Interviewer: The target is the Tir chaperone from Pseudovibrio: MANQFNSMLTQLGEKWGLSLRLDQQNAVKLTDRHGTVWQLEYYPETGSFTFSGVIDCQIHSEEDYSFWLGLNRERDLMGYSYISVEDGLVHLECTLPADVLDAQQLGNLLENMSGLMVELVDYGAKGTLARSVPLQNGAGQTDGALMFLEV

The starting design is a 66-residue minibinder: SIPFEILEPVLVRIGDREKLLDIAFFFDEERGSLIAVLQIGSRAKVFNLTDPDQYREFIEAAKAEV

In silico complex, binder last:
Amino acid sequence: MANQFNSMLTQLGEKWGLSLRLDQQNAVKLTDRHGTVWQLEYYPETGSFTFSGVIDCQIHSEEDYSFWLGLNRERDLMGYSYISVEDGLVHLECTLPADVLDAQQLGNLLENMSGLMVELVDYGAKGTLARSVPLQNGAGQTDGALMFLEV
Amino acid sequence: SIPFEILEPVLVRIGDREKLLDIAFFFDEERGSLIAVLQIGSRAKVFNLTDPDQYREFIEAAKAEV
């Protein structure tokens, strides 16, 4: 299992010109062109990986948590990703079995999440000023802002 | 066009203090510049080390993290 995921990362690294491999804690830390820091971690016991980055936003009340939690219902926006909270920090995160992707699909997922993070940071900033954001996809209906994994 | 860079632990020593900081160093071919990306908290800050002012900002940011 670990060798298979390491092989995927090696292939992806060759495509990107990076020496992409897991450290001793089965993780690697990445940054993208937007300044987001991402943790990629592999869990040998389940054969799954997690890709996670902190959303640059403020949480002051239950209303803020409700806004972020509500976005998990926006399935066209979120794709395979979800929003989670750890120690008061809001994350854009994805957890999947490693064996359901190949190297190209993994790369597409990571790049798509990098793009989605930018949208979520903007969305949170606007929502903070307005204090309310619809939980439905009424405002973003049909436009090309939706993210999905391509095969 | 590489969509990501790897942040690696770098031992930074300031006086008697030392700490592993997560930094990416790479060359920006379009601008002919050496770039450092330093993780600060949950975010990363980019410094053009070829620019003397940004080099000083990088050093001060690293000092603050150590």

Where do they meet?

Designer: Binder E5 and L7 pair backbone to backbone with target T31 and K29, as binder A44 does with target G35. Binder F4 fills a largely hydrophobic pocket, while binder D22 and Q39 hold the target's K29 side chain. Every structure and binding verdict here comes from computation, not experiment.

Interviewer: Call the best design so far the template. What happens with D22N and Q39R?

Designer: On neighbouring binder strands, D22 forms a salt bridge with target K29, and Q39 hydrogen-bonds to that lysine and touches target V37. Computed binding goes down sharply, and the mutant has no reliable placement. Removing a negative charge and adding a positive one beside a lysine probably turns attraction into repulsion.

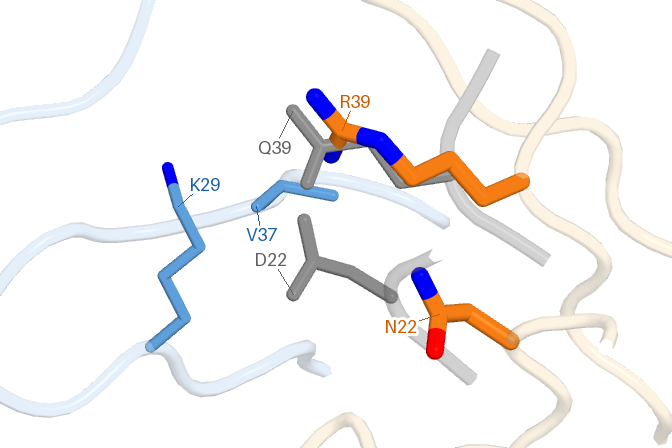
Binder Q39R and D22N near target K29 and V37, with old side chains gray, new ones orange and target residues blue. Only one of the repeated predictions is pictured each time, with dashes for its possible hydrogen bonds; the text counts only contacts that most of the models share.

Interviewer: And E5R with D22L?

Designer: Loop residue E5 holds target T31 through its backbone, and D22 pairs with target K29. This mutant is predicted to be deleterious. R5 keeps the backbone bond, but L22 finds no lasting contact and binder Q39 loses its bond to K29, which suggests the cost lies around that lysine.

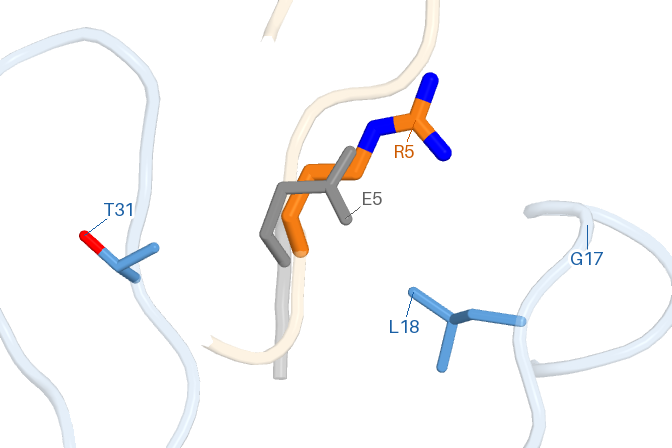
Binder E5R with target G17, L18 and T31.

Interviewer: What about D22R with A44L?

Designer: Besides the salt bridge, this changes A44, which lies against target G35 from the binder's fourth strand. The pair is computed to be strongly unfavorable, with no dependable bound structure. Arginine may repel target K29, and leucine may crowd the close backbone pairing.

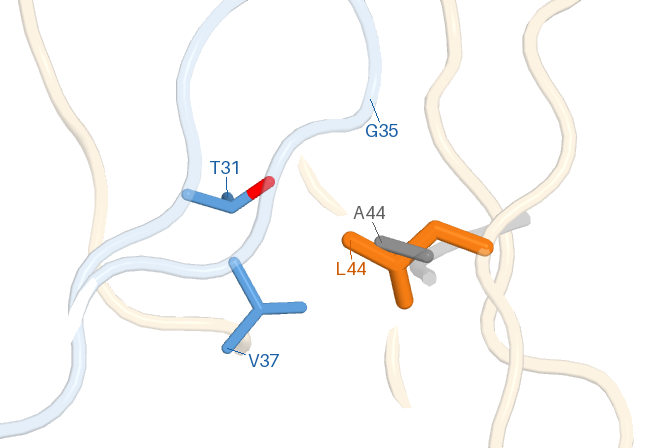
Binder A44L beside target T31, G35 and V37.

Interviewer: How do F4W and R43V fare?

Designer: F4 sits among target W16, L30, D32, W38, F51, L110, E111 and S114, while R43, on the fourth strand, touches target D56. Computed binding goes down. W4 stays in the pocket and hydrogen-bonds to target E111, but binder P3 loses its contacts, and V43 only grazes the target. The larger ring may displace its loop, though either replacement could be responsible.

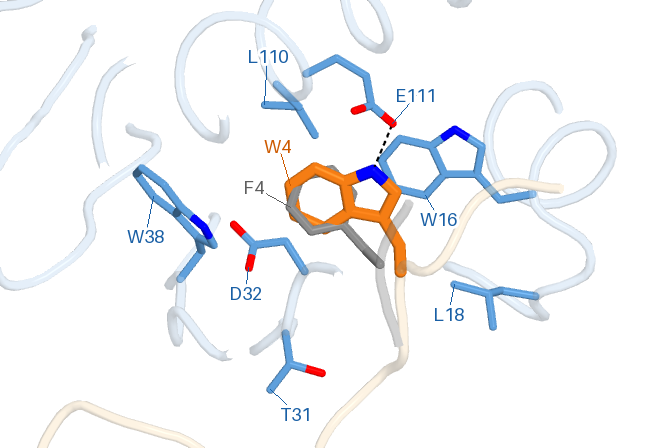
Binder F4W among target W16, W38, L110 and E111.

Interviewer: And L7I with R43K?

Designer: L7 lies across target K29, L30, T31 and V37, and R43 meets target D56. The mutant is predicted to impair binding severely. I7 keeps the same partners and K43 forms a salt bridge with D56, yet binder A44 lets go of target G35. That lost backbone pairing may outweigh the new charge pair.

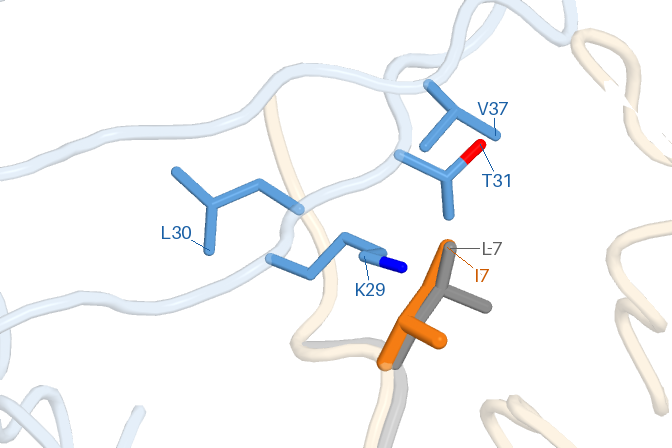
Binder L7I against target K29, L30, T31 and V37.

Interviewer: What does S42Y do?

Designer: S42, in a binder loop, touches target V54. Computed binding goes up, and this mutant becomes the template. Tyrosine reaches target L89 as well as V54. Covering more hydrophobic surface probably compensates for the contacts that binder V37 and R43 give up.

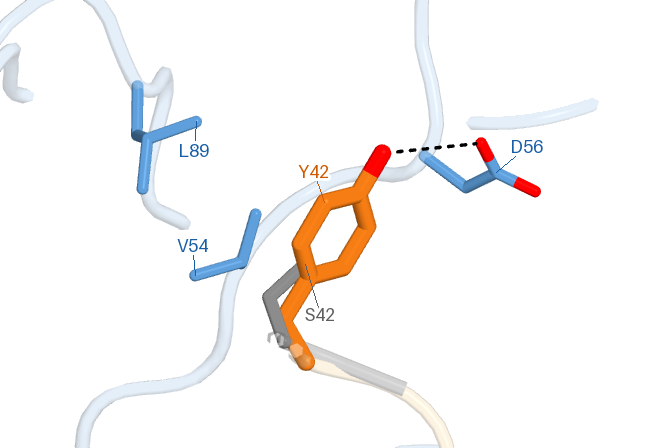
Binder S42Y near target V54, D56 and L89.

Interviewer: How about P3D with E8V?

Designer: Loop residue P3 rests against target W16 and E111, while E8, on the first strand, has no regular partner. The pair is predicted to be neutral and is not kept. D3 gains a salt bridge and a backbone bond with target R33, but binder I2 and F4 lose some packing, so the effects may cancel. V8 stays unengaged.

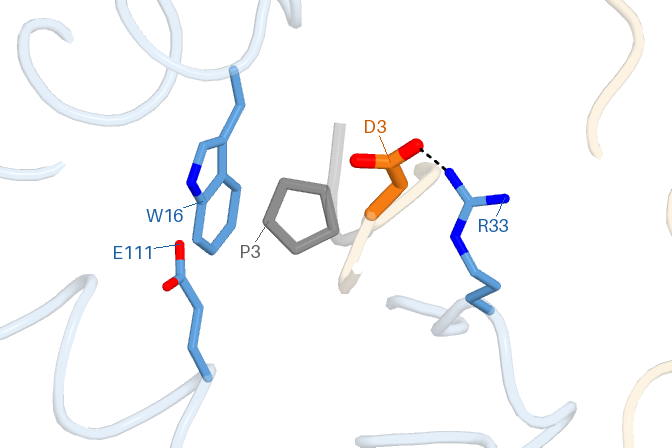
Binder P3D with target W16, R33 and E111.

Interviewer: And I2K with I6V?

Designer: In the binder's opening loop, I2 touches target W16 and L18, and I6 touches target L18, L20 and L30. The pair is predicted to be beneficial, and both join the template. K2 keeps its packing and hydrogen-bonds to the backbone of target G17, while V6 rests on L30. Lysine may suit this spot by offering both a hydrocarbon stem and a polar tip, but neither replacement can be credited alone.

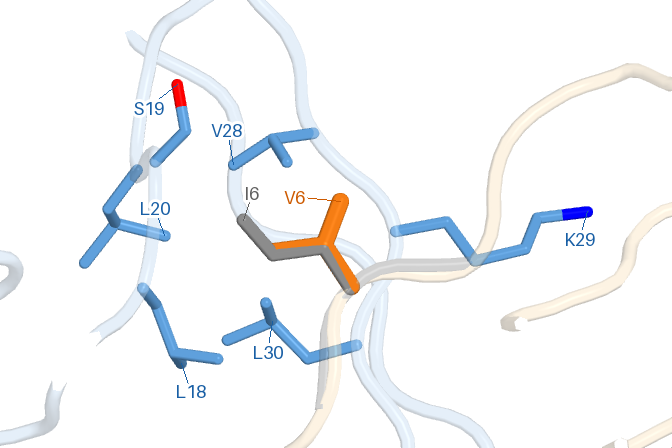
Binder I6V near target L18, L20 and L30.

Interviewer: What about Y42F?

Designer: Y42 covers target V54 and L89. Computed binding is essentially unchanged, so tyrosine stays. F42 retains only V54, suggesting that neither the hydroxyl nor the L89 contact is essential.

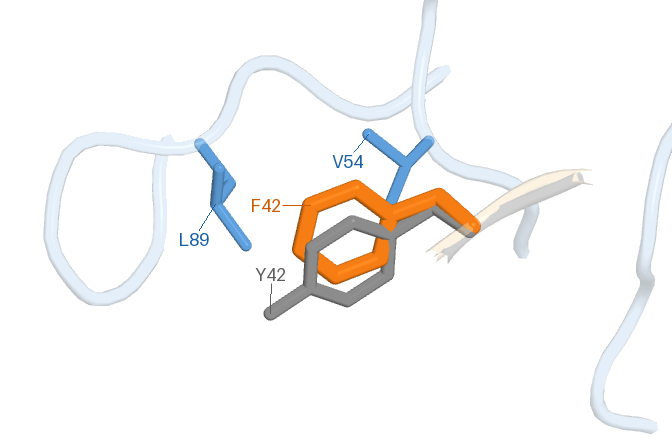
Binder Y42F beside target V54 and L89.

Interviewer: And K2I with F4L?

Designer: K2 bonds to target G17 and touches W16 and L18, and F4 fills the pocket. Computed binding falls steeply, leaving no trustworthy pose. Since earlier templates dock with isoleucine at position 2, the likelier cause is leucine underfilling the pocket.

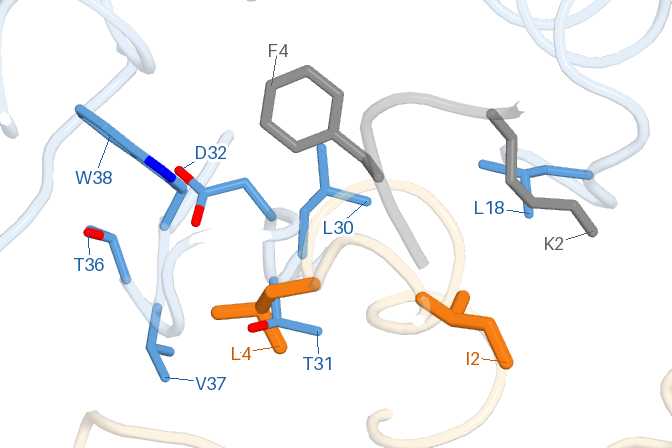
Binder F4L and K2I laid onto the earlier design's pose, near target L18, L30 and W38.

Interviewer: What comes of E5Y with V6A?

Designer: E5 makes its backbone bond to target T31, and V6 leans on target L30. The mutant is computed to be unfavorable. Y5 preserves the bond, but A6 only brushes L30 and its surroundings, so alanine is probably too small for this hydrophobic patch.

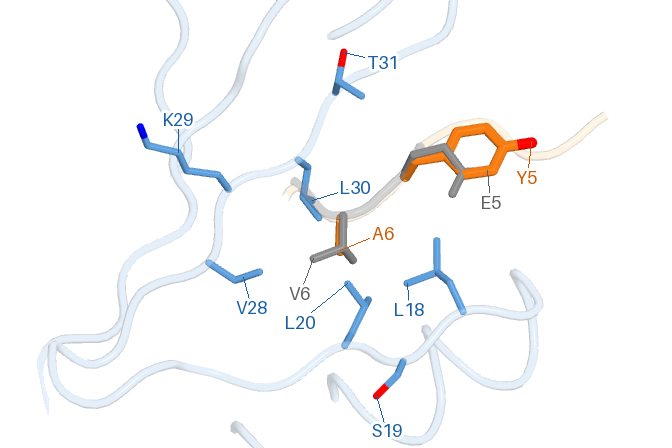
Binder V6A and E5Y with target L18, L30 and T31.

Interviewer: And E5Q with D22L?

Designer: E5 again pairs with target T31, and D22 with target K29. These replacements are predicted to impair binding. Q5 keeps the backbone bond and L22 touches K29, but the salt bridge and binder Q39's hydrogen bond both disappear. Packing alone seems a poor substitute for charge here.

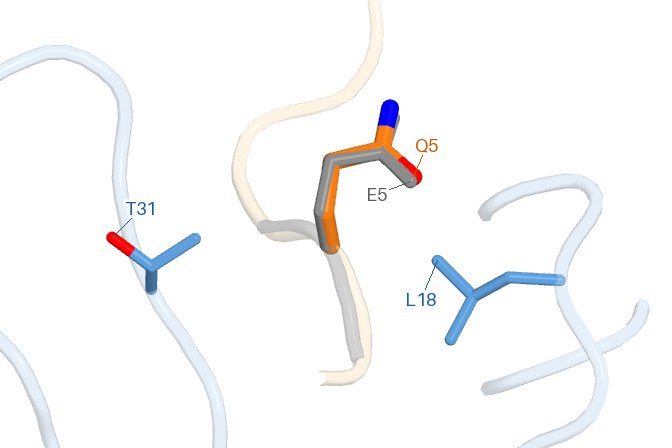
Binder E5Q near target L18 and T31.

Interviewer: How do V6W and R43M fare?

Designer: V6 touches target L30, and in this template R43 hydrogen-bonds to target T36 and the backbones of H34 and G35. The pair is predicted to be highly deleterious. W6 leaves L30 for target L18 and S19, while M43 shifts to target V54 and D56. Tryptophan may be too bulky, and methionine cannot donate arginine's hydrogen bonds.

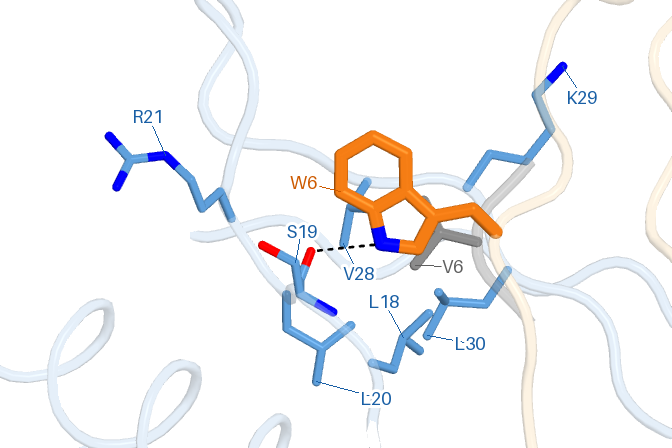
Binder V6W among target L18, S19 and L30.

Interviewer: What about V37Y on the binder?

Designer: That valine, on the third strand, only skims target T31. The replacement is predicted to be neutral, and the template stands. Y37 settles against T31, while binder Y42 trades target L89 for D56. The closer contact brings no evident gain.

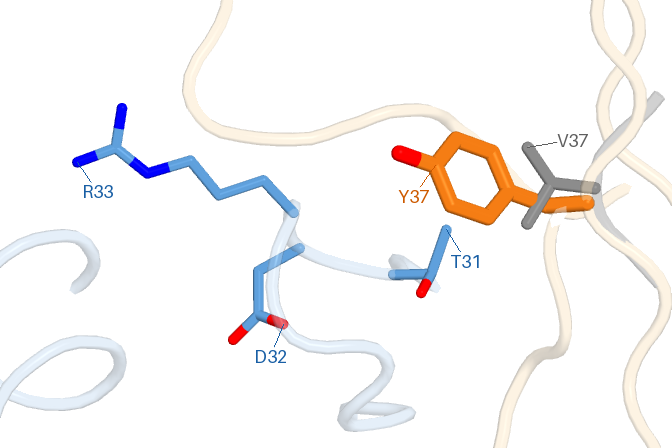
Binder V37Y beside target T31, D32 and R33.

Interviewer: And V37A with V46F?

Designer: Binder V37 has that light contact with target T31, and V46, on the fourth strand, has no consistent partner. The mutant is predicted to improve binding and becomes the template. F46 reaches target G35, A37 still skims T31, and binder A44 now touches T31 too. Glycine leaves its backbone exposed for a ring to cover, and alanine may make room, though their shares cannot be separated.

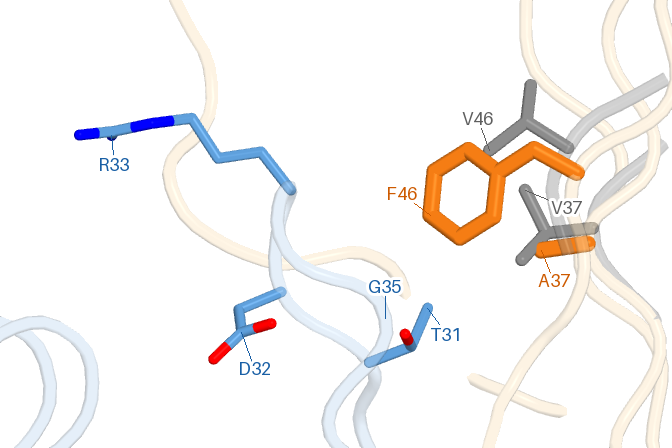
Binder V46F and V37A near target T31, D32, R33 and G35.

Interviewer: What happens with L7S and A44E?

Designer: Both old residues combine packing with backbone bonds, L7 to target K29 and A44 to target G35. Computed binding drops a long way, and no convincing complex emerges. Serine probably sacrifices hydrophobic cover, while glutamate may force bulk and charge into a tight spot.

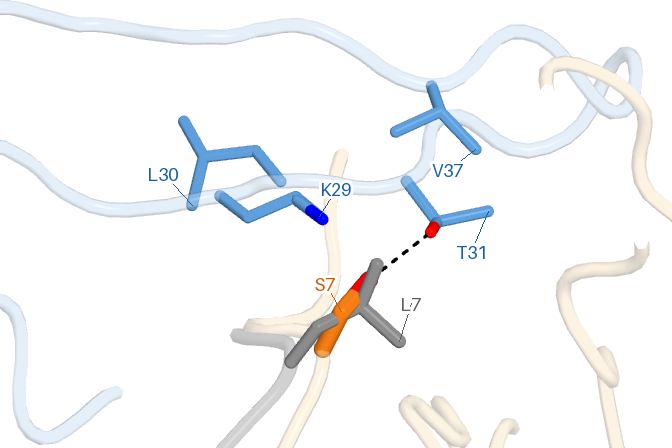
Binder L7S with target K29, L30, T31 and V37.

Interviewer: And Q39E with Y42E?

Designer: Q39 hydrogen-bonds to target K29, and Y42 lies on target V54 and L89. Computed binding holds about level, so neither is carried forward. E39 forms a salt bridge with K29, and E42 still reaches both hydrophobic residues. Position 42 may need reach more than a ring, or the new bridge may offset a loss there.

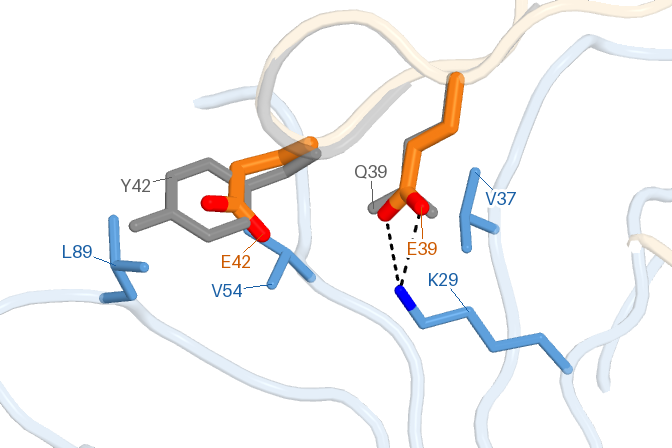
Binder Y42E and Q39E near target K29, V37, V54 and L89.

Interviewer: How about R43E with F46Y?

Designer: R43 bonds to target H34 and T36, and F46 covers target G35. Binding is less likely, by the model. E43 sits near the negative charge of target D56, Y46 switches to a hydrogen bond with the backbone of target D32, and binder A44 loses its packing against G35. Repulsion and looser packing could both contribute.

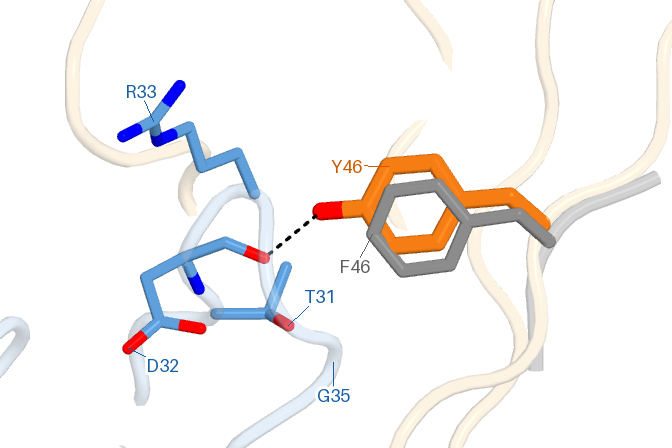
Binder F46Y beside target T31, D32, R33 and G35.

Interviewer: And F4D with Y42L?

Designer: F4 occupies the pocket, and Y42 touches target V54 and L89. This mutant is computed to be very unfavorable. L42 keeps both partners, but of the pocket residues D4 retains only target W16, and binder K2 loses much of its hold. A small, charged side chain in a hydrophobic cavity is the likely cause.

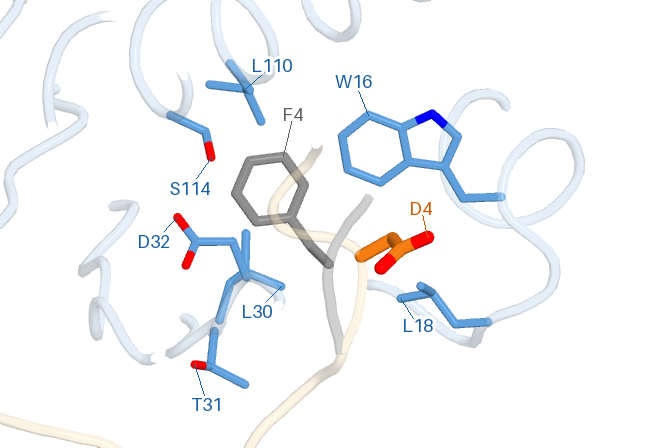
Binder F4D among target W16, L30, T31 and L110.

Interviewer: Which design ranks best overall?

Designer: The one carrying I2K, I6V, V37A, S42Y and V46F, whose interface is confidently modelled and whose predicted binding is far better than the start's: SKPFEVLEPVLVRIGDREKLLDIAFFFDEERGSLIAALQIGYRAKFFNLTDPDQYREFIEAAKAEV

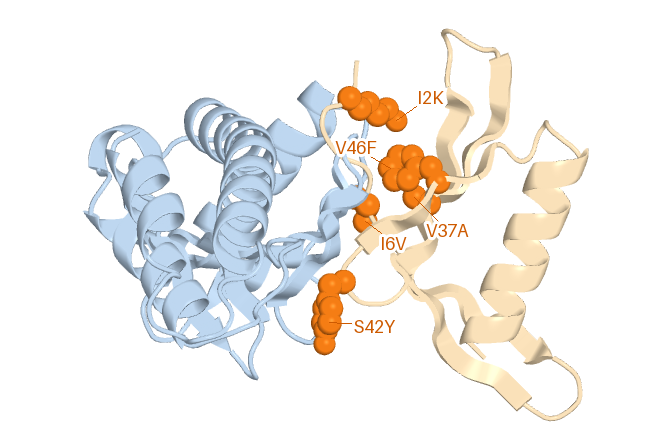
The final complex, with the target pale blue, the binder pale orange and side chains that differ from the start as orange spheres.

Interviewer: So what does this target want from a binder?

Designer: The predictions favor phenylalanine at binder position 4 for the pocket, and backbone pairing from positions 5, 7 and 44, with leucine at 7 and alanine at 44. They favor aspartate at 22 and glutamine or glutamate at 39, facing target K29. Around that core they prefer lysine at 2, a medium hydrophobic residue at 6, something longer than serine at 42, arginine at 43, and phenylalanine at 46 together with alanine at 37.

Most of these preferences are inferred from paired replacements. With that caution, the predictions argue against resizing or charging the pocket residue, placing positive charge near target K29 or negative charge at binder 43, and disturbing the backbone pairing with target G35.